The target was the phosphate ABC transporter substrate-binding protein from Alteromonadales.

Target sequence: MNRYLYLLILCFLGPVKTAMANDALIIVANTPDASIQLTRQQVRNLFMGGALSYDLNAVALPPENHTRVLFNTKVVGLTESRIQSYWAQMRFTGRKKAPKEINNEQQVLEYLKTHQGSIGYLPAGMPLPDELTVVYQIN

Starting minibinder sequence: PSEEEEEQLDIAFFREMHAEIKTLGTKKLKKMKEAGVSEEEYRRAALANAKNLAEILEVIREVKQ

This is the structural model for those sequences.
Amino acid sequence: MNRYLYLLILCFLGPVKTAMANDALIIVANTPDASIQLTRQQVRNLFMGGALSYDLNAVALPPENHTRVLFNTKVVGLTESRIQSYWAQMRFTGRKKAPKEINNEQQVLEYLKTHQGSIGYLPAGMPLPDELTVVYQIN
Amino acid sequence: PSEEEEEQLDIAFFREMHAEIKTLGTKKLKKMKEAGVSEEEYRRAALANAKNLAEILEVIREVKQ
């Protein structure tokens, strides 16, 4: 009896799918060039104000937003506190400002729709209008 | 690119970021001193500059491990 109970438990544990597919991200731009594809490093440079930016203006979600936490982890590779330290230093020197923070994913989508030259990150499952381009995706 | 190549690109990025913010911070602190800001204002700015640099430098150490 106990041997068969362990086999049933192992079978149920074996096929557990992670929720990682629900954590997929897209980087979305309003650009006249729908053929643009970026690498992870290019996206990171754009959102951190690097010298290799396209002529695109980044927008972000606010700290502690779940999508922002995923973006920081999967794309930037920095914690929130380290990102904020970087931007505090950039602001201190007068070099660059952090991306504009927009309150939620739906408002980011609306902002991107109405601002040519804008780029942002969103959950992969959001419906997009035709004028927006997915320039990078990470699962 | 391979995982090893991506790791080297990440290390290079963080090193360049650290070098840039160090240079900019040193320049700003010199300008503040030349402008005659208060001792208290200068010390606060110098402490914030040091904290920001230490945060980024720690990332480089963690990525190398």
């Amino acid at each position: 009896m106990n041997r068969y109970l362990y086999l049933l438990i192992l079978c149920f544990l074996g096929p557990v799918k992670t929720a990682m597919a629900n954590d997929a991200l897209i980087i979305v731009a309003n650009t006249p060039d729908a053929s643009i594809q970026l690498t992870r490093q290019q996206v990171r440079n754009l959102f951190m104000g690097g010298a290799l930016s396209y002529d695109l203006n980044a927008v972000a979600l606010p700290p502690e937003n779940h999508t922002r936490v995923l973006f920081n982890t999967k794309v930037v590779g920095l914690t929130e506190s380290r990102i904020q330290s970087y931007w505090a230093q950039m602001r201190f020197t007068g070099r660059k400002k952090a991306p504009k923070e927009i309150n939620n994913e739906q408002q980011v989508l609306e902002y991107l729709k109405t601002h040519q030259g804008s780029i942002g990150y969103l959950p992969a499952g959001m419906p997009l209008p035709d004028e927006l381009t997915v320039v990078y995706q990470i699962n | 690119p391979s995982e090893e190549e991506e790791e080297q690109l990440d290390i290079a990025f963080f090193r360049e970021m650290h070098a840039e913010i160090k240079t900019l911070g040193t320049k700003k602190l010199k300008k503040m001193k030349e402008a005659g800001v208060s001792e208290e204002e200068y010390r606060r700015a110098a402490l914030a500059n040091a904290k920001n640099l230490a945060e980024i430098l720690e990332v480089i150490r963690e990525v190398k491990q």

All structures and binding effects described here were computed, not measured, and would need to be confirmed by experiment.

## Mutant 1

Here valine in place of Glu20 and serine in place of Ala45 were examined in the binder. Predicted binding was diminished, and the starting design was kept. Glu20 had only grazed target Met90, while Ala45 had rested against target Phe92. The mutant could not be placed reliably on the target. A polar hydroxyl may have suited that aromatic ring less than a methyl group did, but the two replacements were not tested apart.

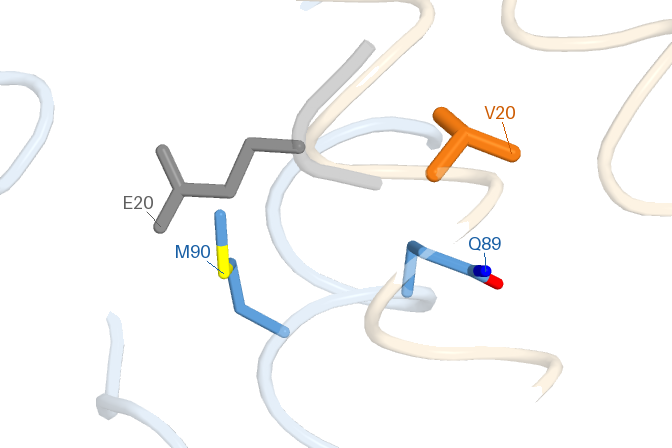
Valine in place of binder Glu20, overlaid on the earlier pose near target Gln89 and Met90, with the old side chain gray, the new one orange and target residues blue. These views use one predicted model apiece and draw its polar contacts as dashes; the text counts only contacts that most of the models share.

## Mutant 2

The form with lysine in place of Leu9 and glycine in place of Phe14 was predicted to perform worse than the best design so far. In the binder's first helix, Leu9 had brushed target Gln41 and Arg44, and Phe14 had leaned on target Leu78. No dependable binding arrangement emerged. Either losing the ring or bringing a positive charge near an arginine could have been responsible.

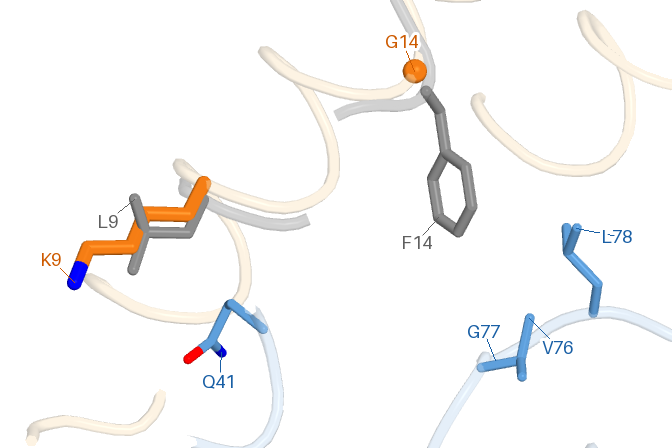
Glycine in place of binder Phe14 and lysine in place of Leu9, overlaid on the earlier pose near target Gln41, Val76, Gly77 and Leu78.

## Mutant 3

When the binder acquired tyrosine in place of Glu62, the complex was predicted to be less stable. Glu62, in the second helix, had formed a salt bridge with target Arg82. The mutant's position on the target was uncertain, but a neutral tyrosine could not have supplied that charge pairing, which may explain the decline.

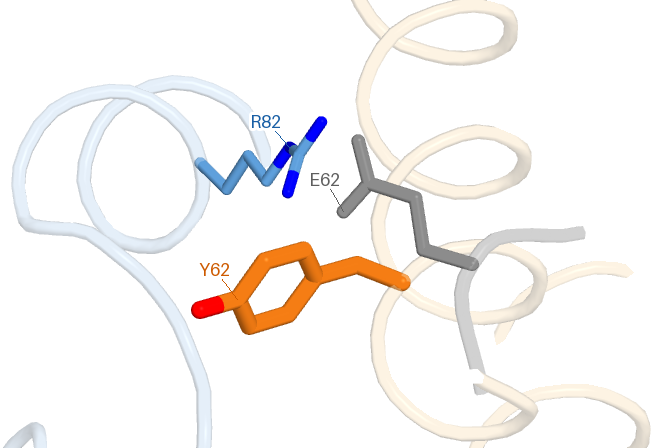
Tyrosine in place of binder Glu62, overlaid on the earlier pose beside target Arg82.

## Mutant 4

Within the binder, tryptophan in place of Phe14 and isoleucine in place of Lys28 decreased the predicted affinity. Phe14 had touched target Leu78, and Lys28 had lain against target Phe92 and Thr93. The new contacts could not be established. A bulkier ring or a shorter, branched chain may have fitted poorly, although both were hydrophobic.

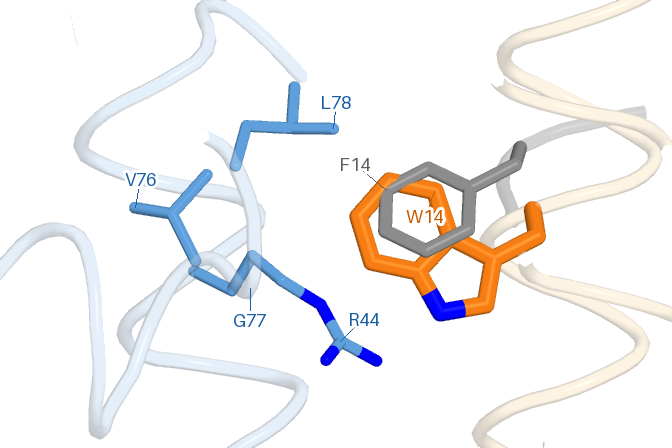
Tryptophan in place of binder Phe14, with target Arg44, Val76, Gly77 and Leu78.

## Mutant 5

With lysine in place of Glu7 and aspartate in place of Glu55, the binder was predicted to bind far more tightly. This became the best design so far, and both replacements were carried forward.

Binder position 7 made no lasting contact with the target before or after. The shorter Asp55 still lay against target Arg82, though in this model it lacked the salt bridge that Glu55 had made. Elsewhere, binder Glu20 gained contact with target Tyr86. These small differences did not explain so large a gain, and neither replacement could be credited alone.

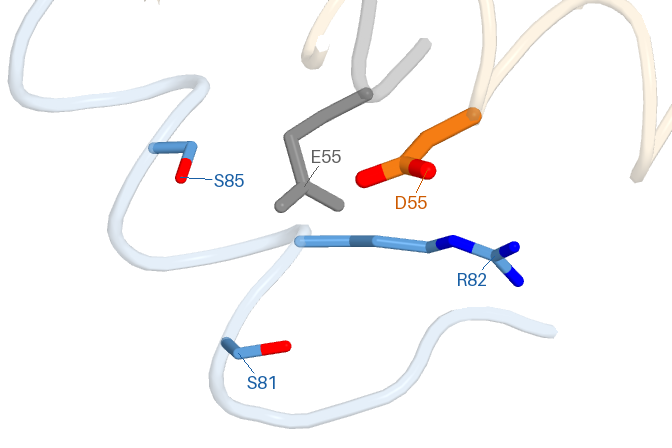
Aspartate in place of binder Glu55, with target Ser81, Arg82 and Ser85.

## Mutant 6

Here glutamate in place of Phe13 and methionine in place of Lys28 were examined. Modelled binding was greatly diminished. Binder Phe13 had covered target Arg44 and Met48, whereas the glutamate touched target Gln41 and formed a salt bridge with Arg44. Both side chains at position 28 reached target Phe92.

Nearby contacts also rearranged: binder Met17 left target Leu78 and Tyr86 for Met48, and binder Glu20 lost a hydrogen bond to target Tyr86. The new charge pair may have been a poor exchange for the ring's broad nonpolar surface, though the second replacement could also have contributed.

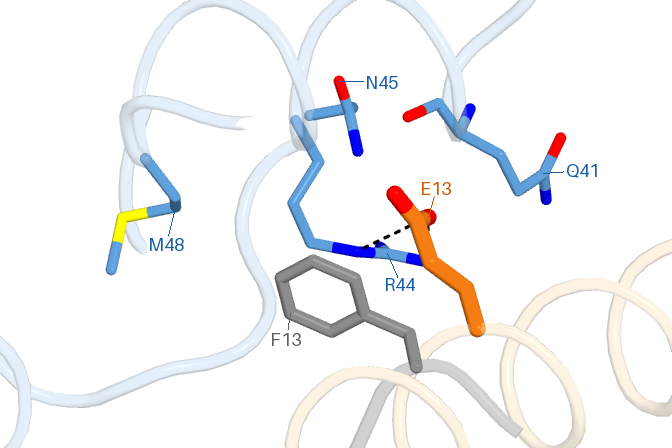
Glutamate in place of binder Phe13, with target Gln41, Arg44, Asn45 and Met48.

## Mutant 7

The form with leucine in place of Phe13 was computed to perform far worse than the best design so far. It had no trustworthy placement on the target. Since leucine kept the position nonpolar, this single replacement suggested that hydrophobicity was not enough. Target Arg44 and Met48 seemed to favor the size and flat face of an aromatic ring.

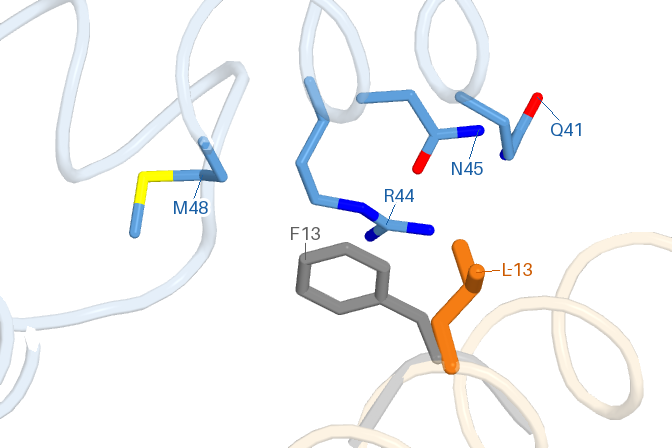
Leucine in place of binder Phe13, overlaid on the earlier pose near target Gln41, Arg44, Asn45 and Met48.

## Mutant 8

Once the binder acquired leucine in place of Phe14 and glycine in place of Ile21, the complex was expected to be much less stable. Phe14 had sat against target Gly77 and Leu78, and Ile21 against target Tyr86. The mutant's binding mode remained unresolved. Both replacements removed nonpolar surface, and glycine tends to loosen a helix, so either could have weakened the fit.

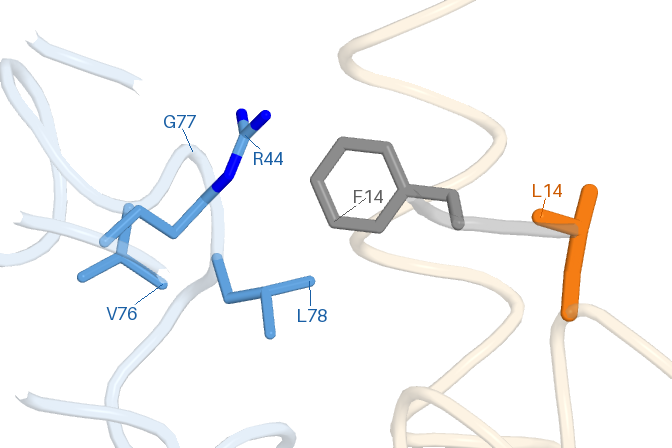
Leucine in place of binder Phe14, overlaid on the earlier pose near target Arg44, Val76, Gly77 and Leu78.

## Mutant 9

Within the binder, isoleucine in place of Asp10 sharply decreased the computed affinity. Asp10 had formed salt bridges with target Arg40 and Arg44, while isoleucine merely rested against Arg44. The binder shifted, and its Glu20 left target Tyr86. New salt bridges joined binder Glu6 to target Arg44 and binder Glu20 to target Arg95, but apparently they could not make up for a carboxylate that served two arginines.

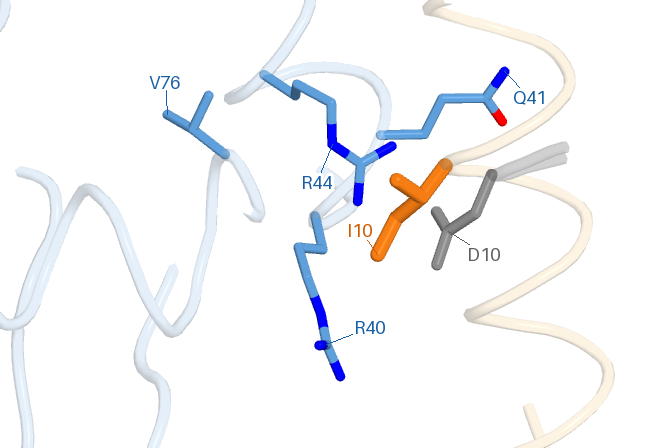
Isoleucine in place of binder Asp10, with target Arg40, Gln41, Arg44 and Val76.

## Mutant 10

With phenylalanine in place of Glu20 and isoleucine in place of Val59, the binder was predicted to bind far less tightly. Glu20 had touched target Tyr86 and Met90, with a hydrogen bond to the tyrosine and a salt bridge to target Lys96. Val59 had nestled against target Leu78 and Arg82. No reliable model of the new interface was obtained. Lost polar contacts at position 20 and crowding at position 59 were both plausible causes.

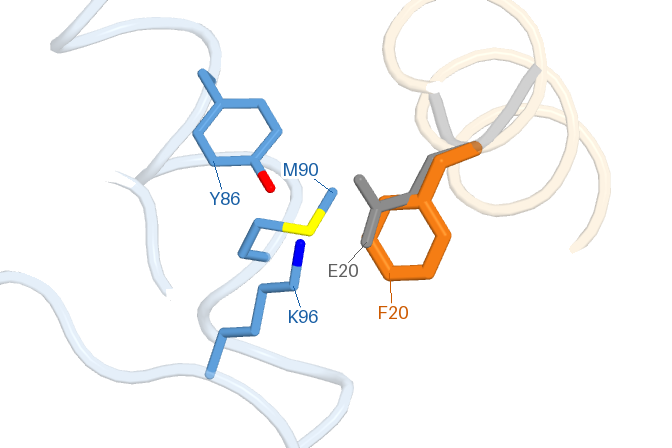
Phenylalanine in place of binder Glu20, overlaid on the earlier pose near target Tyr86, Met90 and Lys96.

## Mutant 11

Here isoleucine in place of Met17 was examined. Predicted binding was strongly diminished by it. Binder Met17 had reached both target Leu78 and Tyr86, but isoleucine met only Tyr86. Binder Glu20 also lost its hydrogen bond and close contact with that tyrosine. The long, flexible methionine probably followed this surface better than a side chain branched near the backbone.

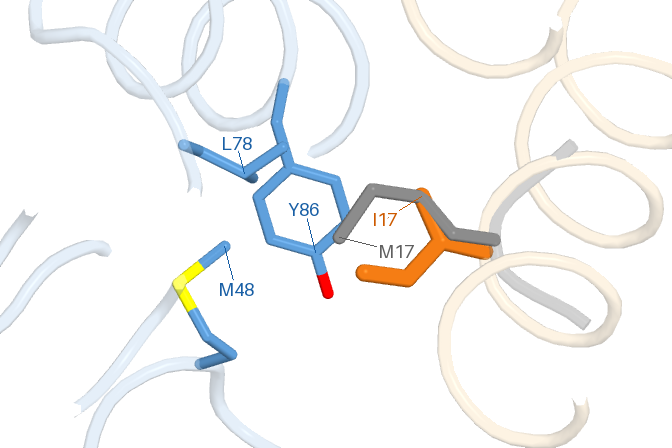
Isoleucine in place of binder Met17, with target Met48, Leu78 and Tyr86.

## Mutant 12

The form with lysine in place of Phe13 was predicted to perform much worse than the best design so far. It could not be positioned with confidence. Lysine removed the ring that had covered target Arg44 and Met48, and its charge may have repelled the arginine. Acidic, aliphatic and basic side chains had now all fared badly here, pointing to the missing ring as the common cause.

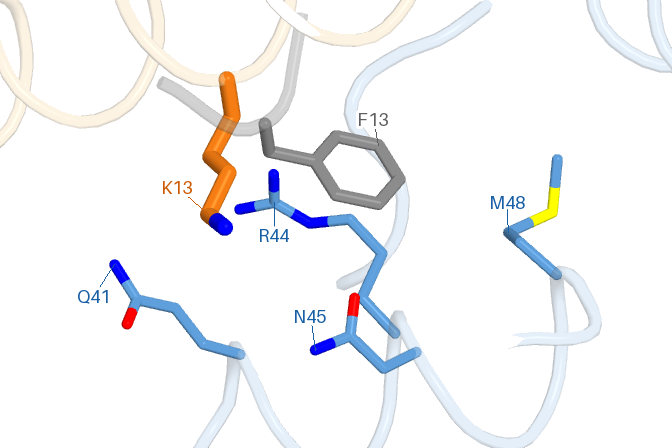
Lysine in place of binder Phe13, with target Gln41, Arg44, Asn45 and Met48.

## Mutant 13

When the binder acquired leucine in place of Ile11, the modelled complex became more stable, and the replacement was carried forward. Neither side chain touched the target consistently. Farther along the helix, however, binder Leu24, Lys28 and Met32 gained contacts with target Arg95, Thr93 and Phe92, respectively. Leucine favors helices more than isoleucine does, so the benefit may have come indirectly, through how the helix settled.

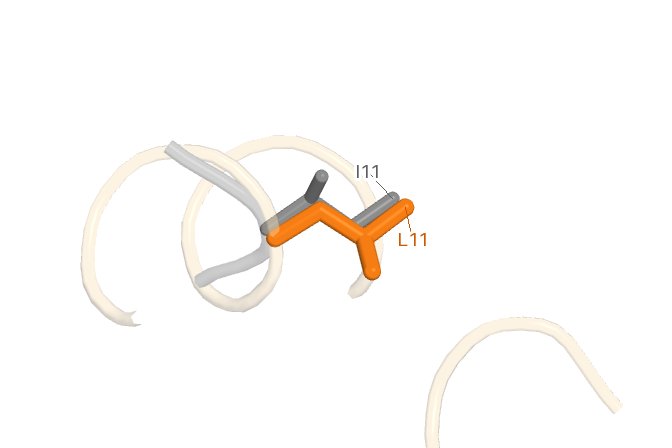
Leucine in place of binder Ile11, with no target residue near enough to be drawn.

## Mutant 14

Within the binder, glutamate in place of Lys64 left the predicted affinity about the same and was not retained. Neither residue, at the end of the second helix, had a stable partner on the target, which probably explained why charge reversal was tolerated. Binder Lys28 lost contact with target Thr93 at no evident cost.

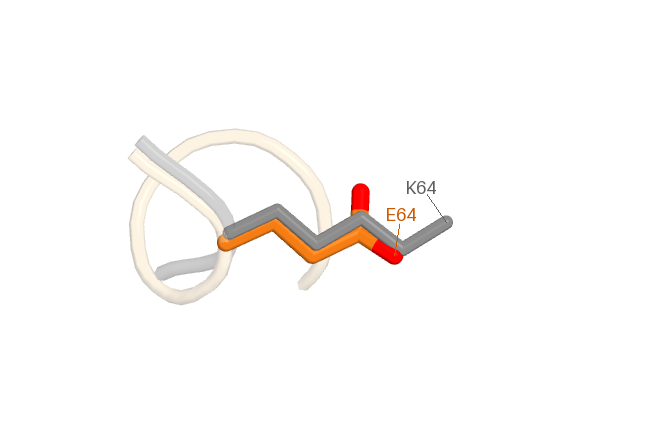
Glutamate in place of binder Lys64, with no target residue near enough to be drawn.

## Mutant 15

With phenylalanine in place of Asn52, the binder was predicted to bind more tightly, and it became the best design so far. Asn52 had touched target Ser85 and made hydrogen bonds to its backbone and to target Gln89. The ring instead lay across target Ser85, Tyr86 and Gln89.

Binder Ile21 gained contacts with target Gln89 and Met90, and binder Leu29 with target Phe92. In exchange, binder Phe13 parted from target Asn45, binder Met17 from target Leu78, and binder Glu20 lost its hydrogen bond to target Tyr86. Broader packing apparently outweighed these losses, which also suggested that none of the surrendered contacts was indispensable.

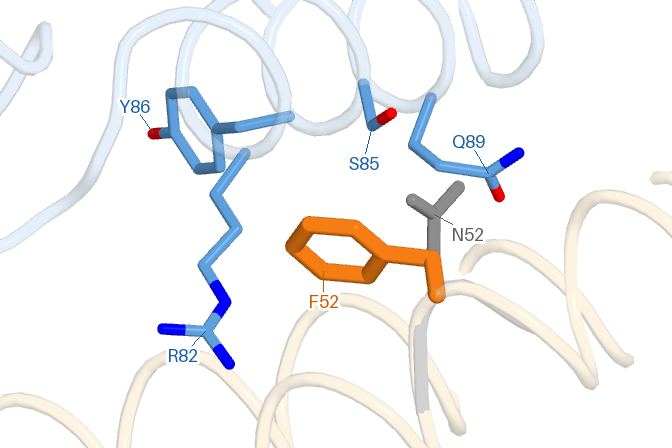
Phenylalanine in place of binder Asn52, with target Arg82, Ser85, Tyr86 and Gln89.

## Mutant 16

Here glutamine in place of Leu9 was examined. Computed binding was essentially unaffected, so leucine stayed. Both side chains touched target Gln41. The glutamine added a hydrogen bond to it, but binder Glu6 lost its own bond to the same residue, and the two changes may have cancelled.

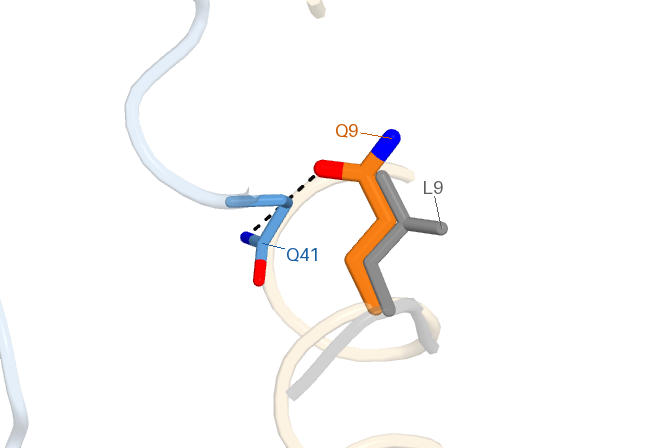
Glutamine in place of binder Leu9, beside target Gln41.

## Mutant 17

The form with leucine in place of Ile21 and threonine in place of Gly25 was predicted to perform on a par with the best design so far, and it was not adopted. Leucine kept the contacts with target Gln89 and Met90 and added Tyr86. Threonine rested on target Phe92, which glycine had scarcely reached, and binder Phe13 regained target Asn45. Extra contacts thus did not guarantee a better prediction.

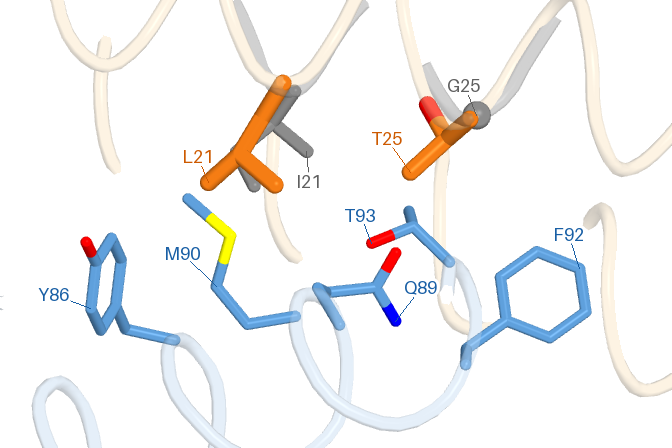
Leucine in place of binder Ile21 and threonine in place of Gly25, with target Tyr86, Gln89, Met90, Phe92 and Thr93.

## Mutant 18

Once the binder acquired tyrosine in place of both Asp10 and Ala48, the complex was predicted to be far less stable. Binder Tyr10 lay against target Arg44 and Gly77, without the former salt bridges to Arg40 and Arg44. Binder Tyr48 made fuller contact with target Gln89 than alanine had, while binder Glu6 lost its hydrogen bond to target Gln41. The result with isoleucine at position 10 made the missing carboxylate the likelier cause, though Tyr48 could not be ruled out.

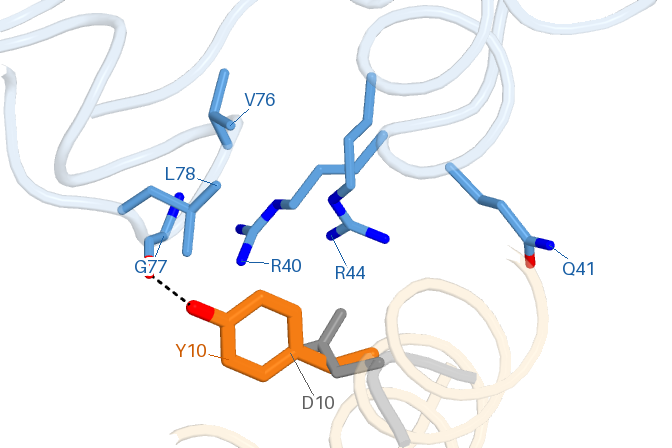
Tyrosine in place of binder Asp10, with target Arg40, Gln41, Arg44, Val76, Gly77 and Leu78.

## What the predictions favored

Mutant 15 was the best design overall, with far better predicted binding than the start and a confidently modelled interface. It carried lysine in place of Glu7, leucine in place of Ile11, phenylalanine in place of Asn52 and aspartate in place of Glu55.

Final sequence: PSEEEEKQLDLAFFREMHAEIKTLGTKKLKKMKEAGVSEEEYRRAALANAKFLADILEVIREVKQ

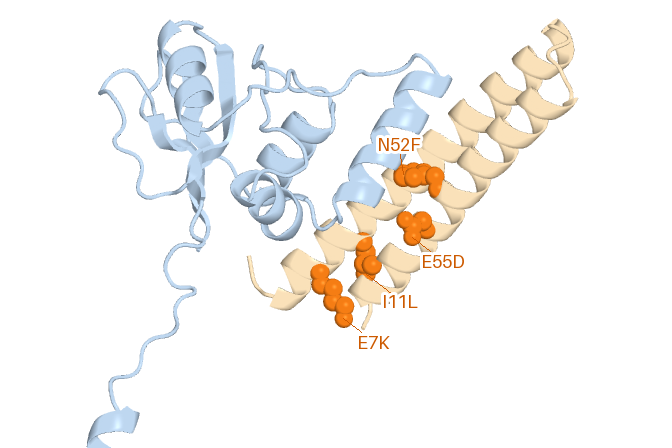
The whole final complex, with the target pale blue, the binder pale orange and the side chains that differ from the start as orange spheres.

The predictions favored acidic side chains opposite the target's positive charges. In the final model, binder Glu6 and Asp10 paired with target Arg40, and Asp10 also with target Arg44. Binder Glu20 paired with target Lys96, and binder Asp55 and Glu62 both formed salt bridges with target Arg82.

Among these charges, they favored nonpolar side chains of particular shapes: binder Phe13 over target Arg44 and Met48, Phe14 against the target's Gly77 and Leu78 loop, a flexible Met17 at target Tyr86, and Phe52 across target Ser85, Tyr86 and Gln89. Binder Ile21, Leu24 and Val59 extended this surface, and Asn49 hydrogen-bonded to target Gln89. Binder Lys28, Leu29, Met32 and Ala45 surrounded target Phe92, although none of these supporting positions was tested alone. Away from the interface, leucine was preferred to isoleucine at binder position 11.

The predictions argued most clearly against removing the binder's negative charge at position 10 or 62, giving up the ring at 13, or putting isoleucine at 17. Replacing binder Phe14 or Glu20 also looked unfavorable, but that evidence came only from double mutants.